Nanobody substitutions against a Kosakonia YCII-related domain-containing protein

The target was a YCII-related domain-containing protein from Kosakonia, possibly one domain of it.

Target sequence: MLYAVTLRWITSPERLEPWREGHKTWLVEGLQQGMVIVAGPLSDNSGGVILLQAQDEKQIEAYLQRDPFIINALVSVERVAVEPGLRSVDFPAQWAAAAKTV

Starting nanobody (VHH), numbered sequentially rather than by an antibody scheme: EVQLVESGGGLVQPGGSLTLSCAASGSSSSLYIMAWYRQAPGKKRELVAEITSLRYTYYMDSVKGRFTISRDNAKNSVYLQMNSLRAEDTAVYYCAADTGGPFAFVFHHWGQGTLVTVSS

In silico complex, binder last:
Amino acid sequence: MLYAVTLRWITSPERLEPWREGHKTWLVEGLQQGMVIVAGPLSDNSGGVILLQAQDEKQIEAYLQRDPFIINALVSVERVAVEPGLRSVDFPAQWAAAAKTV
Amino acid sequence: EVQLVESGGGLVQPGGSLTLSCAASGSSSSLYIMAWYRQAPGKKRELVAEITSLRYTYYMDSVKGRFTISRDNAKNSVYLQMNSLRAEDTAVYYCAADTGGPFAFVFHHWGQGTLVTVSS
Repeated sequence: MLYAVTLRWITSPERLEPWREGHKTWLVEGLQQGMVIVAGPLSDNSGGVILLQAQDEKQIEAYLQRDPFIINALVSVERVAVEPGLRSVDFPAQWAAAAKTV
Repeated sequence: EVQLVESGGGLVQPGGSLTLSCAASGSSSSLYIMAWYRQAPGKKRELVAEITSLRYTYYMDSVKGRFTISRDNAKNSVYLQMNSLRAEDTAVYYCAADTGGPFAFVFHHWGQGTLVTVSS
């Protein structure tokens, strides 16, 4: 199952700054564990998006609960589960095994 | 658009000190984060230090206590004070910057570099 998580700051940049390094470390850990596929800032600088793969919602929730931004209530969290229906040939099939290749 | 120009590199003896400067031009009052990277011959470019517009800082472990990053927001300039220099600090030092906010961790603007050589 794929998940798209959008984080948006709900306070000021000054409030996020002390936790920024911990947030970056948390993303790197997620990438190294193979749970995070890709992450990056929103182009309007209002937050970030994380694409994840996991077996279930419990894994995603446990991971999110370690983010310093989320722990300190500095961001809103929007999470959607995605059943991949279509994929490009270059997208790794293991993350979209049931998807039709186009 | 954003142009970064480094200065202050040179030859210095071990134990010596050097101050690097980087000035941003062509733009943007919105440089949120500025940083120094370095690259020795045959090695990967590595983050040395970074500083946000709110003056929060980060240092790689090997330079903590020896290097100090600072910035002047009015001049869009960043500085690296390097003390107790060692031969392994020999590298080309690059200034980097980005306009993103607290979620930014990729630098989109780079200078051409300034050489620091530490040898007796």

All structures and effects on binding described here were computed by a prediction model, and none was measured in a laboratory.

The Y32->N + Y58->H + F103->V variant, modelled in complex with the target, was seemingly a weaker binder than the starting design, which remained the reference (the best design so far). Each CDR lost a large aromatic side chain, but neither design had a reliable placement on the target, so contacts could not explain the result.

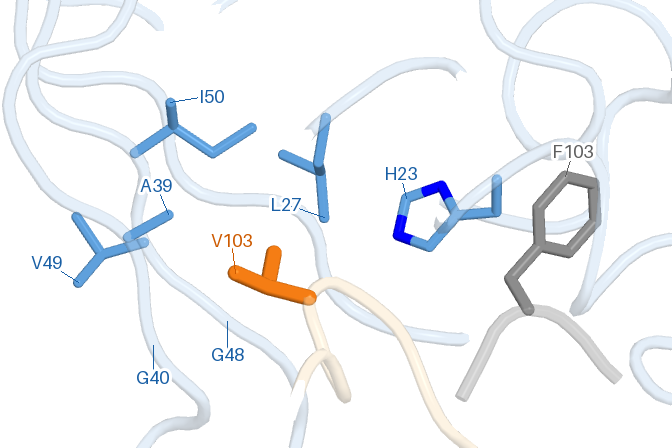
F103->V near target H23, L27 and I50, with the old binder laid onto the new pose (old side chain gray, new orange, target residues blue). Throughout, dashed lines are the polar contacts of just the one model drawn; the text goes by what most predictions agree on, which may be fewer bonds.

Against the target, the I33->W + G100->Y + G101->S variant was predicted to perform worse than the reference. It added bulk to CDR1 and replaced two flexible CDR3 glycines. The binding mode stayed uncertain, leaving the cause open.

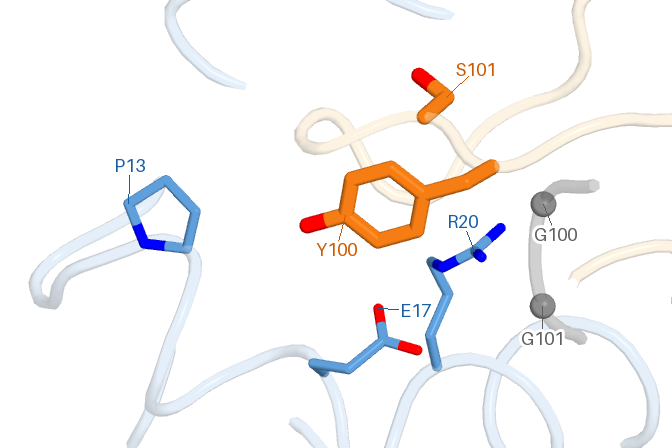
G100->Y + G101->S near target P13, E17 and R20, with the old binder laid onto the new pose.

Introduced into the reference, Y58->R produced no net change in predicted binding and was not kept. Exchanging this CDR2 ring for a positive charge still gave no dependable pose.

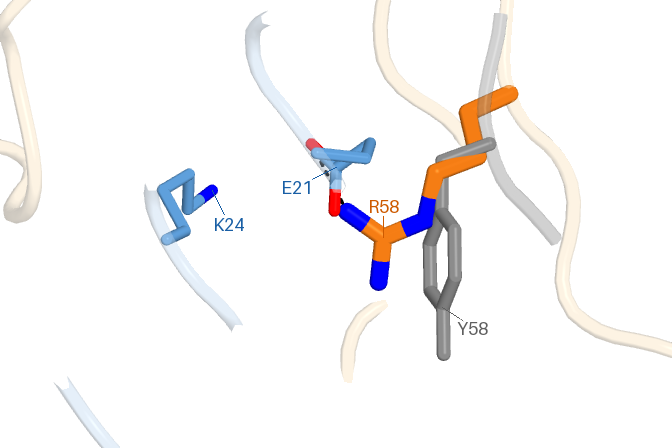
Y58->R near target E21 and K24.

The S53->R + L54->G variant, modelled with the target, was seemingly a stronger binder and became the reference. A defined pose emerged, with the backbone of G54 in CDR2 hydrogen-bonded to target E17, while R53 had no stable partner. Glycine may have let the loop approach the target helix, and arginine may have suited its acidic surface, but neither was tested alone.

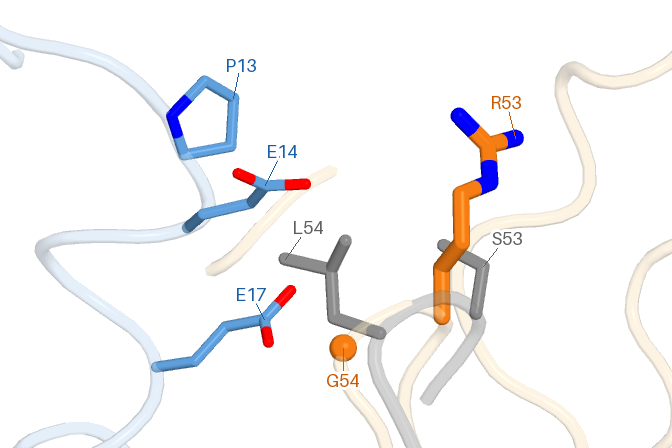
S53->R + L54->G near target P13, E14 and E17.

Against the target, the D98->Q variant was predicted to outperform the reference and was carried forward. In CDR3, D98 had made no lasting contact, and Q98 only grazed target R20. Elsewhere, binder Y32 settled against target P13, and binder I33 and F105 against R20, while binder E50 lost a salt bridge to target K24. Removing the negative charge probably helped indirectly, by changing how the loops sat.

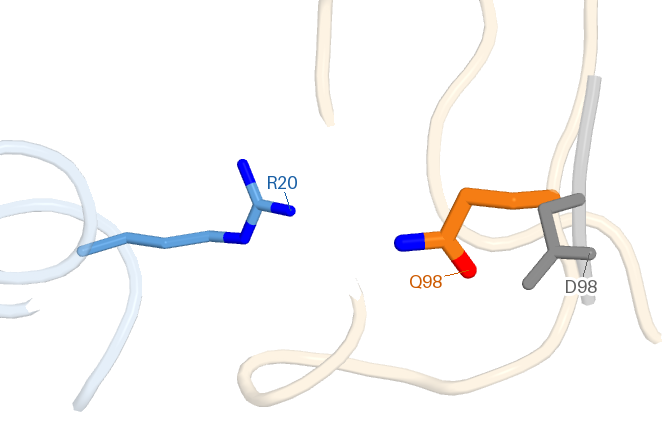
D98->Q near target R20.

Introduced into the reference, T99->Q + P102->E produced a large loss in predicted binding. In CDR3, T99 had only brushed target N45, whereas P102 had rested on target P13 and L16 and made a backbone hydrogen bond to R20. The variant could not be placed reliably. A flexible, charged glutamate plausibly suited that nonpolar patch poorly, though Q99 may have contributed.

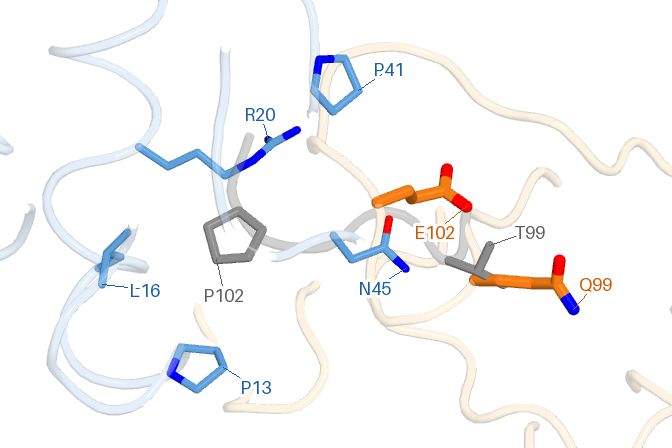
T99->Q + P102->E laid onto the earlier pose, near target P13, L16, R20 and N45.

The I33->Y + T52->S + A104->S variant, modelled in the complex, was seemingly a much stronger binder and became the reference. All three positions kept their partners: Y33 lay against target R20, S52 touched and hydrogen-bonded to target E17, and S104 met target P41 and kept a backbone hydrogen bond to R20. The new contacts arose next door, as binder Y32 hydrogen-bonded to the backbone of target E14 and binder R53 formed a salt bridge with E14. The backbone hydrogen bonds of binder G54 and P102 were lost, as was the contact of binder F103 with target W9. A better seat on the helix may explain the gain, which could not be assigned to one substitution.

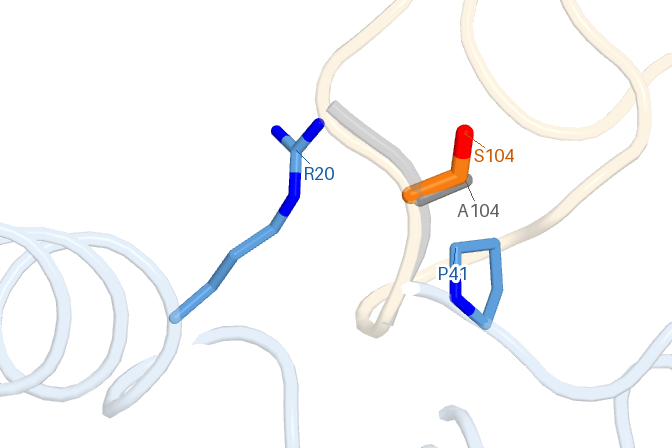
A104->S near target R20 and P41.

Against the target, the Y33->D + Y56->F + S104->Q variant was predicted to perform far worse than the reference. D33 formed a salt bridge with target R20, but binder E50 lost its own bridge to that arginine. F56 preserved the packing against target E17 and P18, while Q104 lost touch with target P41. The new charge pair may simply have displaced an existing one at the cost of ring packing.

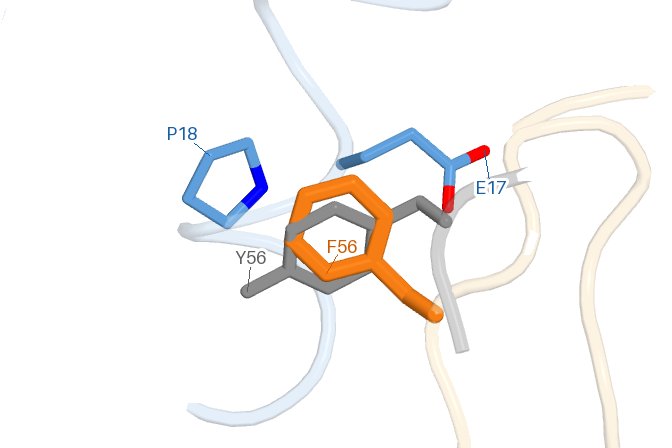
Y56->F near target E17 and P18.

Introduced into the reference, F103->N produced a large predicted loss in binding. F103 in CDR3 had filled a pocket lined by target L7, L16, P41, G47, G48 and F69, and with asparagine no trustworthy pose remained. This single substitution suggested that the ring was a hydrophobic anchor that a small polar amide could not replace.

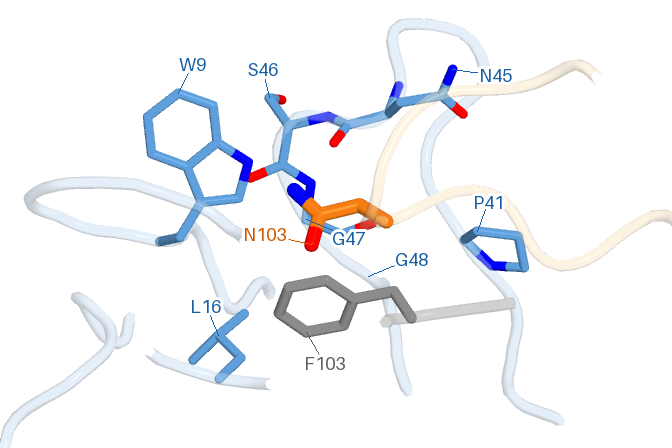
F103->N laid onto the earlier pose, near target W9, L16, P41, G47 and G48.

The S52->D + G100->A + F105->T variant, as modelled, was seemingly a much weaker binder. S52 had hydrogen-bonded to target E17, G100 had skimmed target N45, and F105 had lain against target R20 and K24. The variant had no settled pose. Repulsion between D52 and target E17, a stiffer CDR3 and the missing ring were all possible causes.

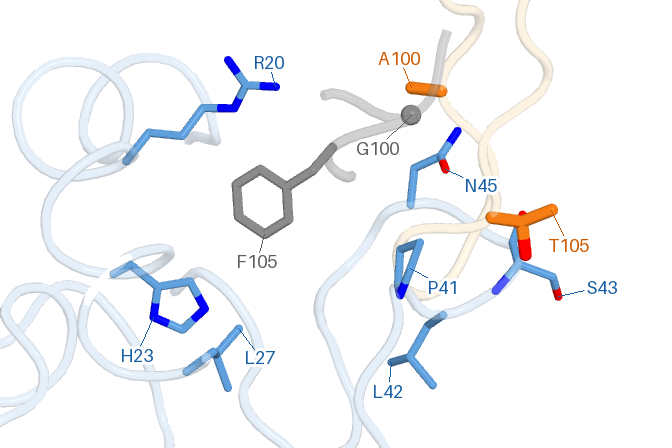
G100->A + F105->T laid onto the earlier pose, near target R20, H23, L27 and N45.

Against the target, the E50->R + Y56->I variant was predicted to fare far worse than the reference. E50 had paired with target R20, despite lying close to the like-charged target E21, and Y56 had covered target E17 and P18. The placement became uncertain, perhaps because R50 repelled target R20 and isoleucine could not supply the flat face of a ring.

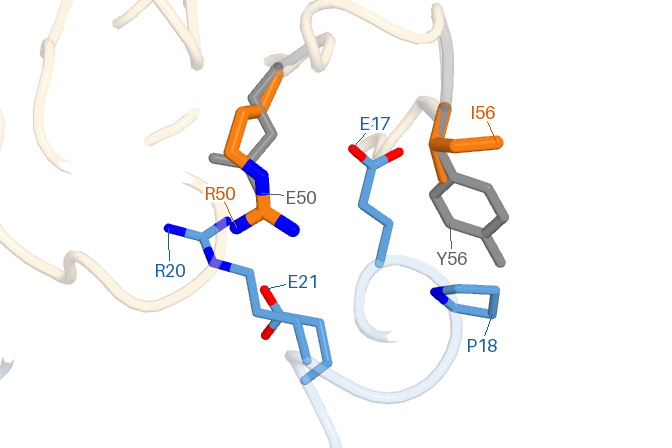
E50->R + Y56->I laid onto the earlier pose, near target E17, P18, R20 and E21.

Introduced into the reference, Y32->V + F105->W produced a steep drop in computed binding. Y32 had packed against target P13 and E17 and hydrogen-bonded to E17 and the E14 backbone. V32 held none of these contacts, and the bridge from binder R53 to target E14 also disappeared. Since W105 still met target R20 and K24, losing the tyrosine's ring and hydroxyl seemed the likelier cause.

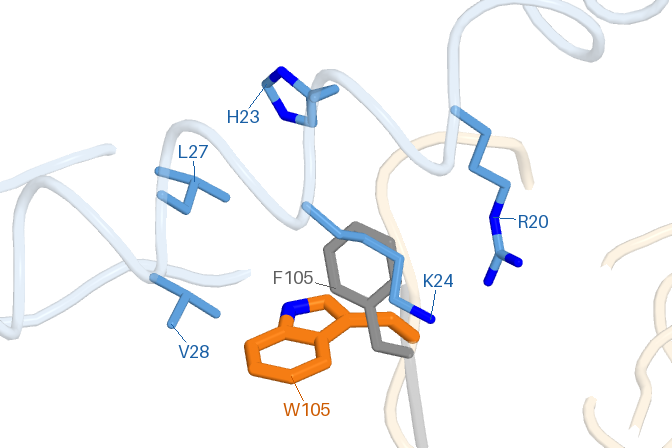
F105->W near target R20, H23, K24, L27 and V28.

The Y33->L + Y58->N variant, modelled with the target, was seemingly a far weaker binder. L33 scarcely reached target R20, where tyrosine had packed, while N58 still lay against target E21. Binder Y32 lost its contacts with target P13 and the E14 backbone, and binder R53 lost its salt bridge, suggesting a looser hold along the helix.

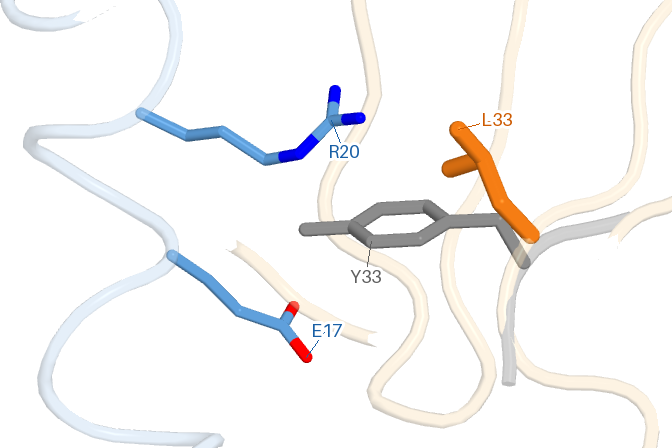
Y33->L near target E17 and R20.

Against the target, the Y58->N variant was predicted to perform on par with the reference and was not kept. Packing against target E21 dwindled to a light touch at no evident cost. This pointed to Y33->L as the main source of the preceding loss, perhaps because a flat ring supports the target's arginine better than leucine does.

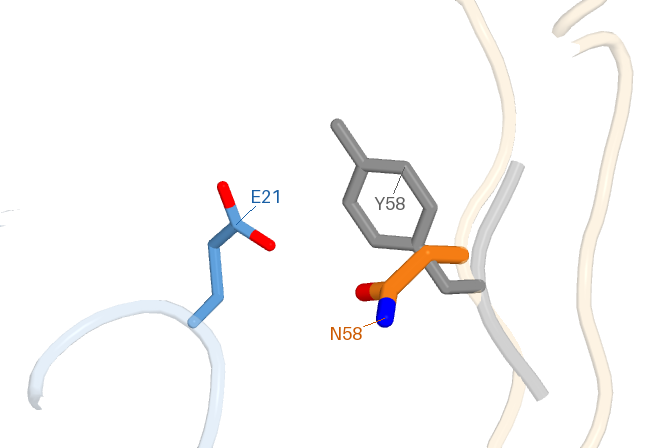
Y58->N near target E21.

Introduced into the reference, Y32->N + S104->D produced a large loss in modelled binding. No reliable pose remained. Asparagine was probably too short to reproduce the tyrosine's contacts with target P13, E14 and E17, and aspartate would have put a charge where serine had met the nonpolar target P41.

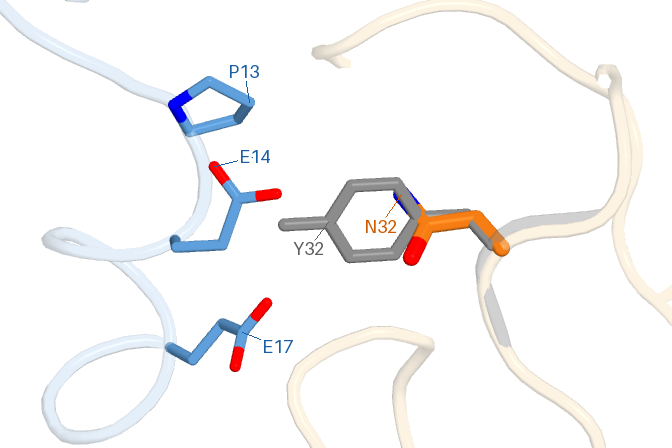
Y32->N laid onto the earlier pose, near target P13, E14 and E17.

The F103->W variant, modelled in the complex, was seemingly a much weaker binder. Tryptophan retained the phenylalanine's pocket contacts and also reached target W9 and V75. However, binder Y32 lost its hydrogen bond to the target E14 backbone, and binder S52 no longer packed against target E17. The larger ring may have shifted the binder enough to spoil its fit on the helix.

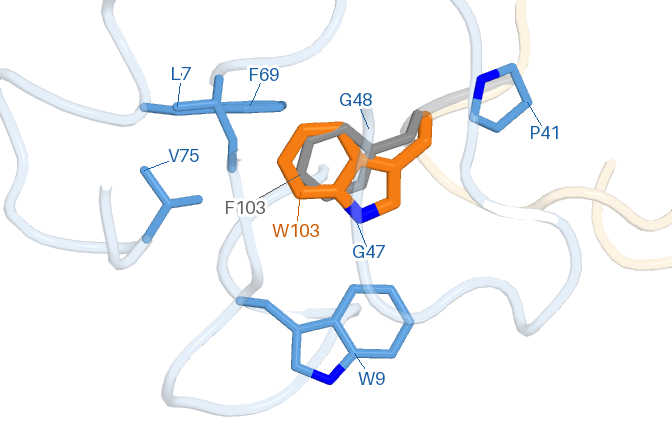
F103->W near target L7, W9, P41, F69 and V75.

Against the target, the R53->S + S104->A variant was predicted to match the reference, which stayed unchanged. S53 gave up the salt bridge to target E14, while A104 kept the contacts with target R20 and P41. Binder P102 regained its backbone hydrogen bond to target R20, and binder F105 reached target H23. Either the bridge and the S104 hydroxyl mattered little, or these gains offset their removal.

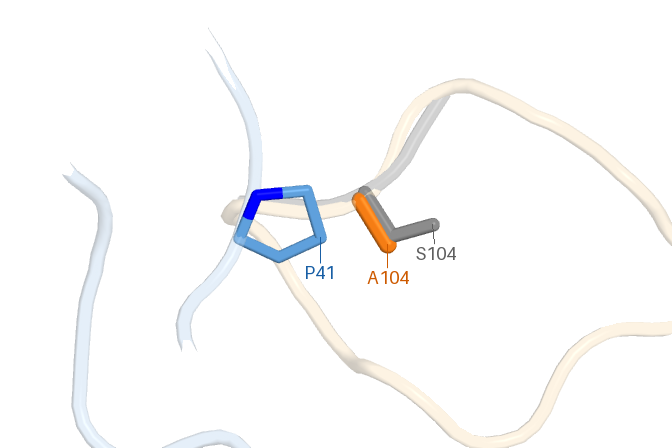
S104->A near target P41.

Introduced into the reference, Y33->D + S104->K produced a large predicted loss in binding. The variant could not be positioned with confidence. It removed the ring that had supported target R20 and put a long, positive side chain near target P41 and R20, and either change could have been responsible.

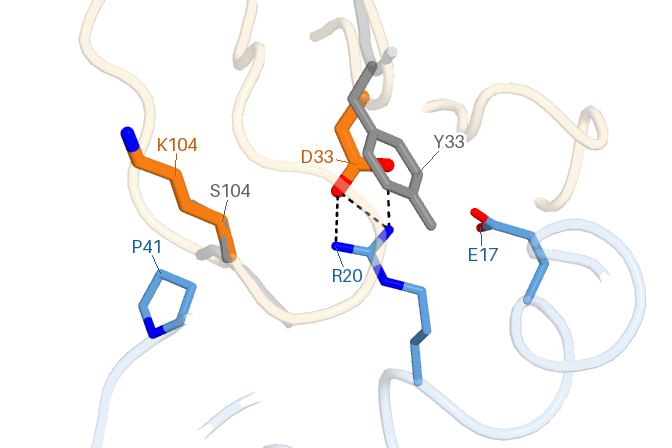
Y33->D + S104->K laid onto the earlier pose, near target E17, R20 and P41.

The Y33->F + F103->L + F105->L variant, modelled with the target, was seemingly a far weaker binder. It had no well-defined pose. Position 33 lost only its hydroxyl, while leucines replaced the rings in the target pocket and against target R20 and K24. Hydrophobicity alone appeared insufficient, although the three effects could not be separated.

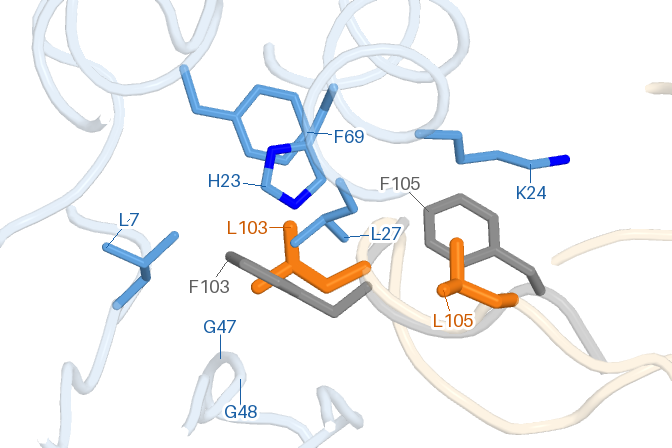
F103->L + F105->L laid onto the earlier pose, near target L7, H23, K24 and F69.

The best design overall carried I33->Y + T52->S + S53->R + L54->G + D98->Q + A104->S. It was predicted to bind far better than the starting design, with moderate confidence in its interface.

Final sequence: EVQLVESGGGLVQPGGSLTLSCAASGSSSSLYYMAWYRQAPGKKRELVAEISRGRYTYYMDSVKGRFTISRDNAKNSVYLQMNSLRAEDTAVYYCAAQTGGPFSFVFHHWGQGTLVTVSS

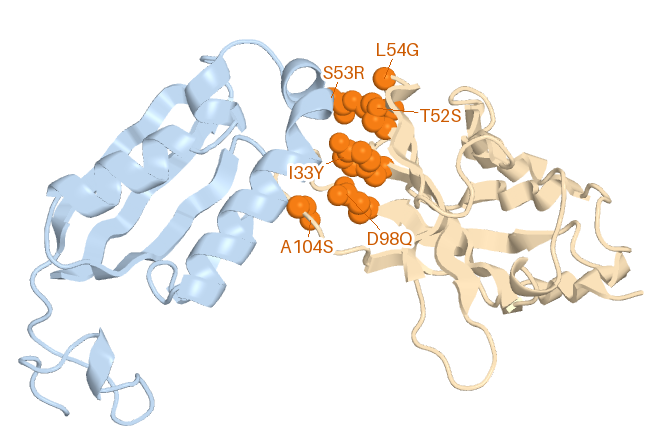
The whole final complex, with the target pale blue, the binder pale orange and side chains that differ from the start as orange spheres.

The predictions favored a binder that filled the target's hydrophobic pocket while holding the helical surface from target P13 to K24. In the pocket, binder position 103 did best as phenylalanine, with both asparagine and tryptophan far worse. Along the helices, the favored binder had Y32 packing and hydrogen-bonding around target P13, E14 and E17, and Y33, F105 and the acidic E50 surrounding target R20. Binder P102, a small hydroxyl side chain at 52 and aromatic Y56 completed that face, though the evidence for most of these positions came from combined substitutions. Neutral glutamine was preferred to aspartate at 98, and glycine at 54 accompanied the first defined pose.

Binder positions 53 and 58 appeared tolerant, and 104 accepted serine or alanine. The predictions disfavored variants that removed the rings at 32, 33, 103 or 105, reversed the charge at 50, put an acid at 33, 52 or 102, or made 104 long or charged. An added salt bridge or wider pocket contact brought no predicted benefit when the existing hold on the helix was disturbed.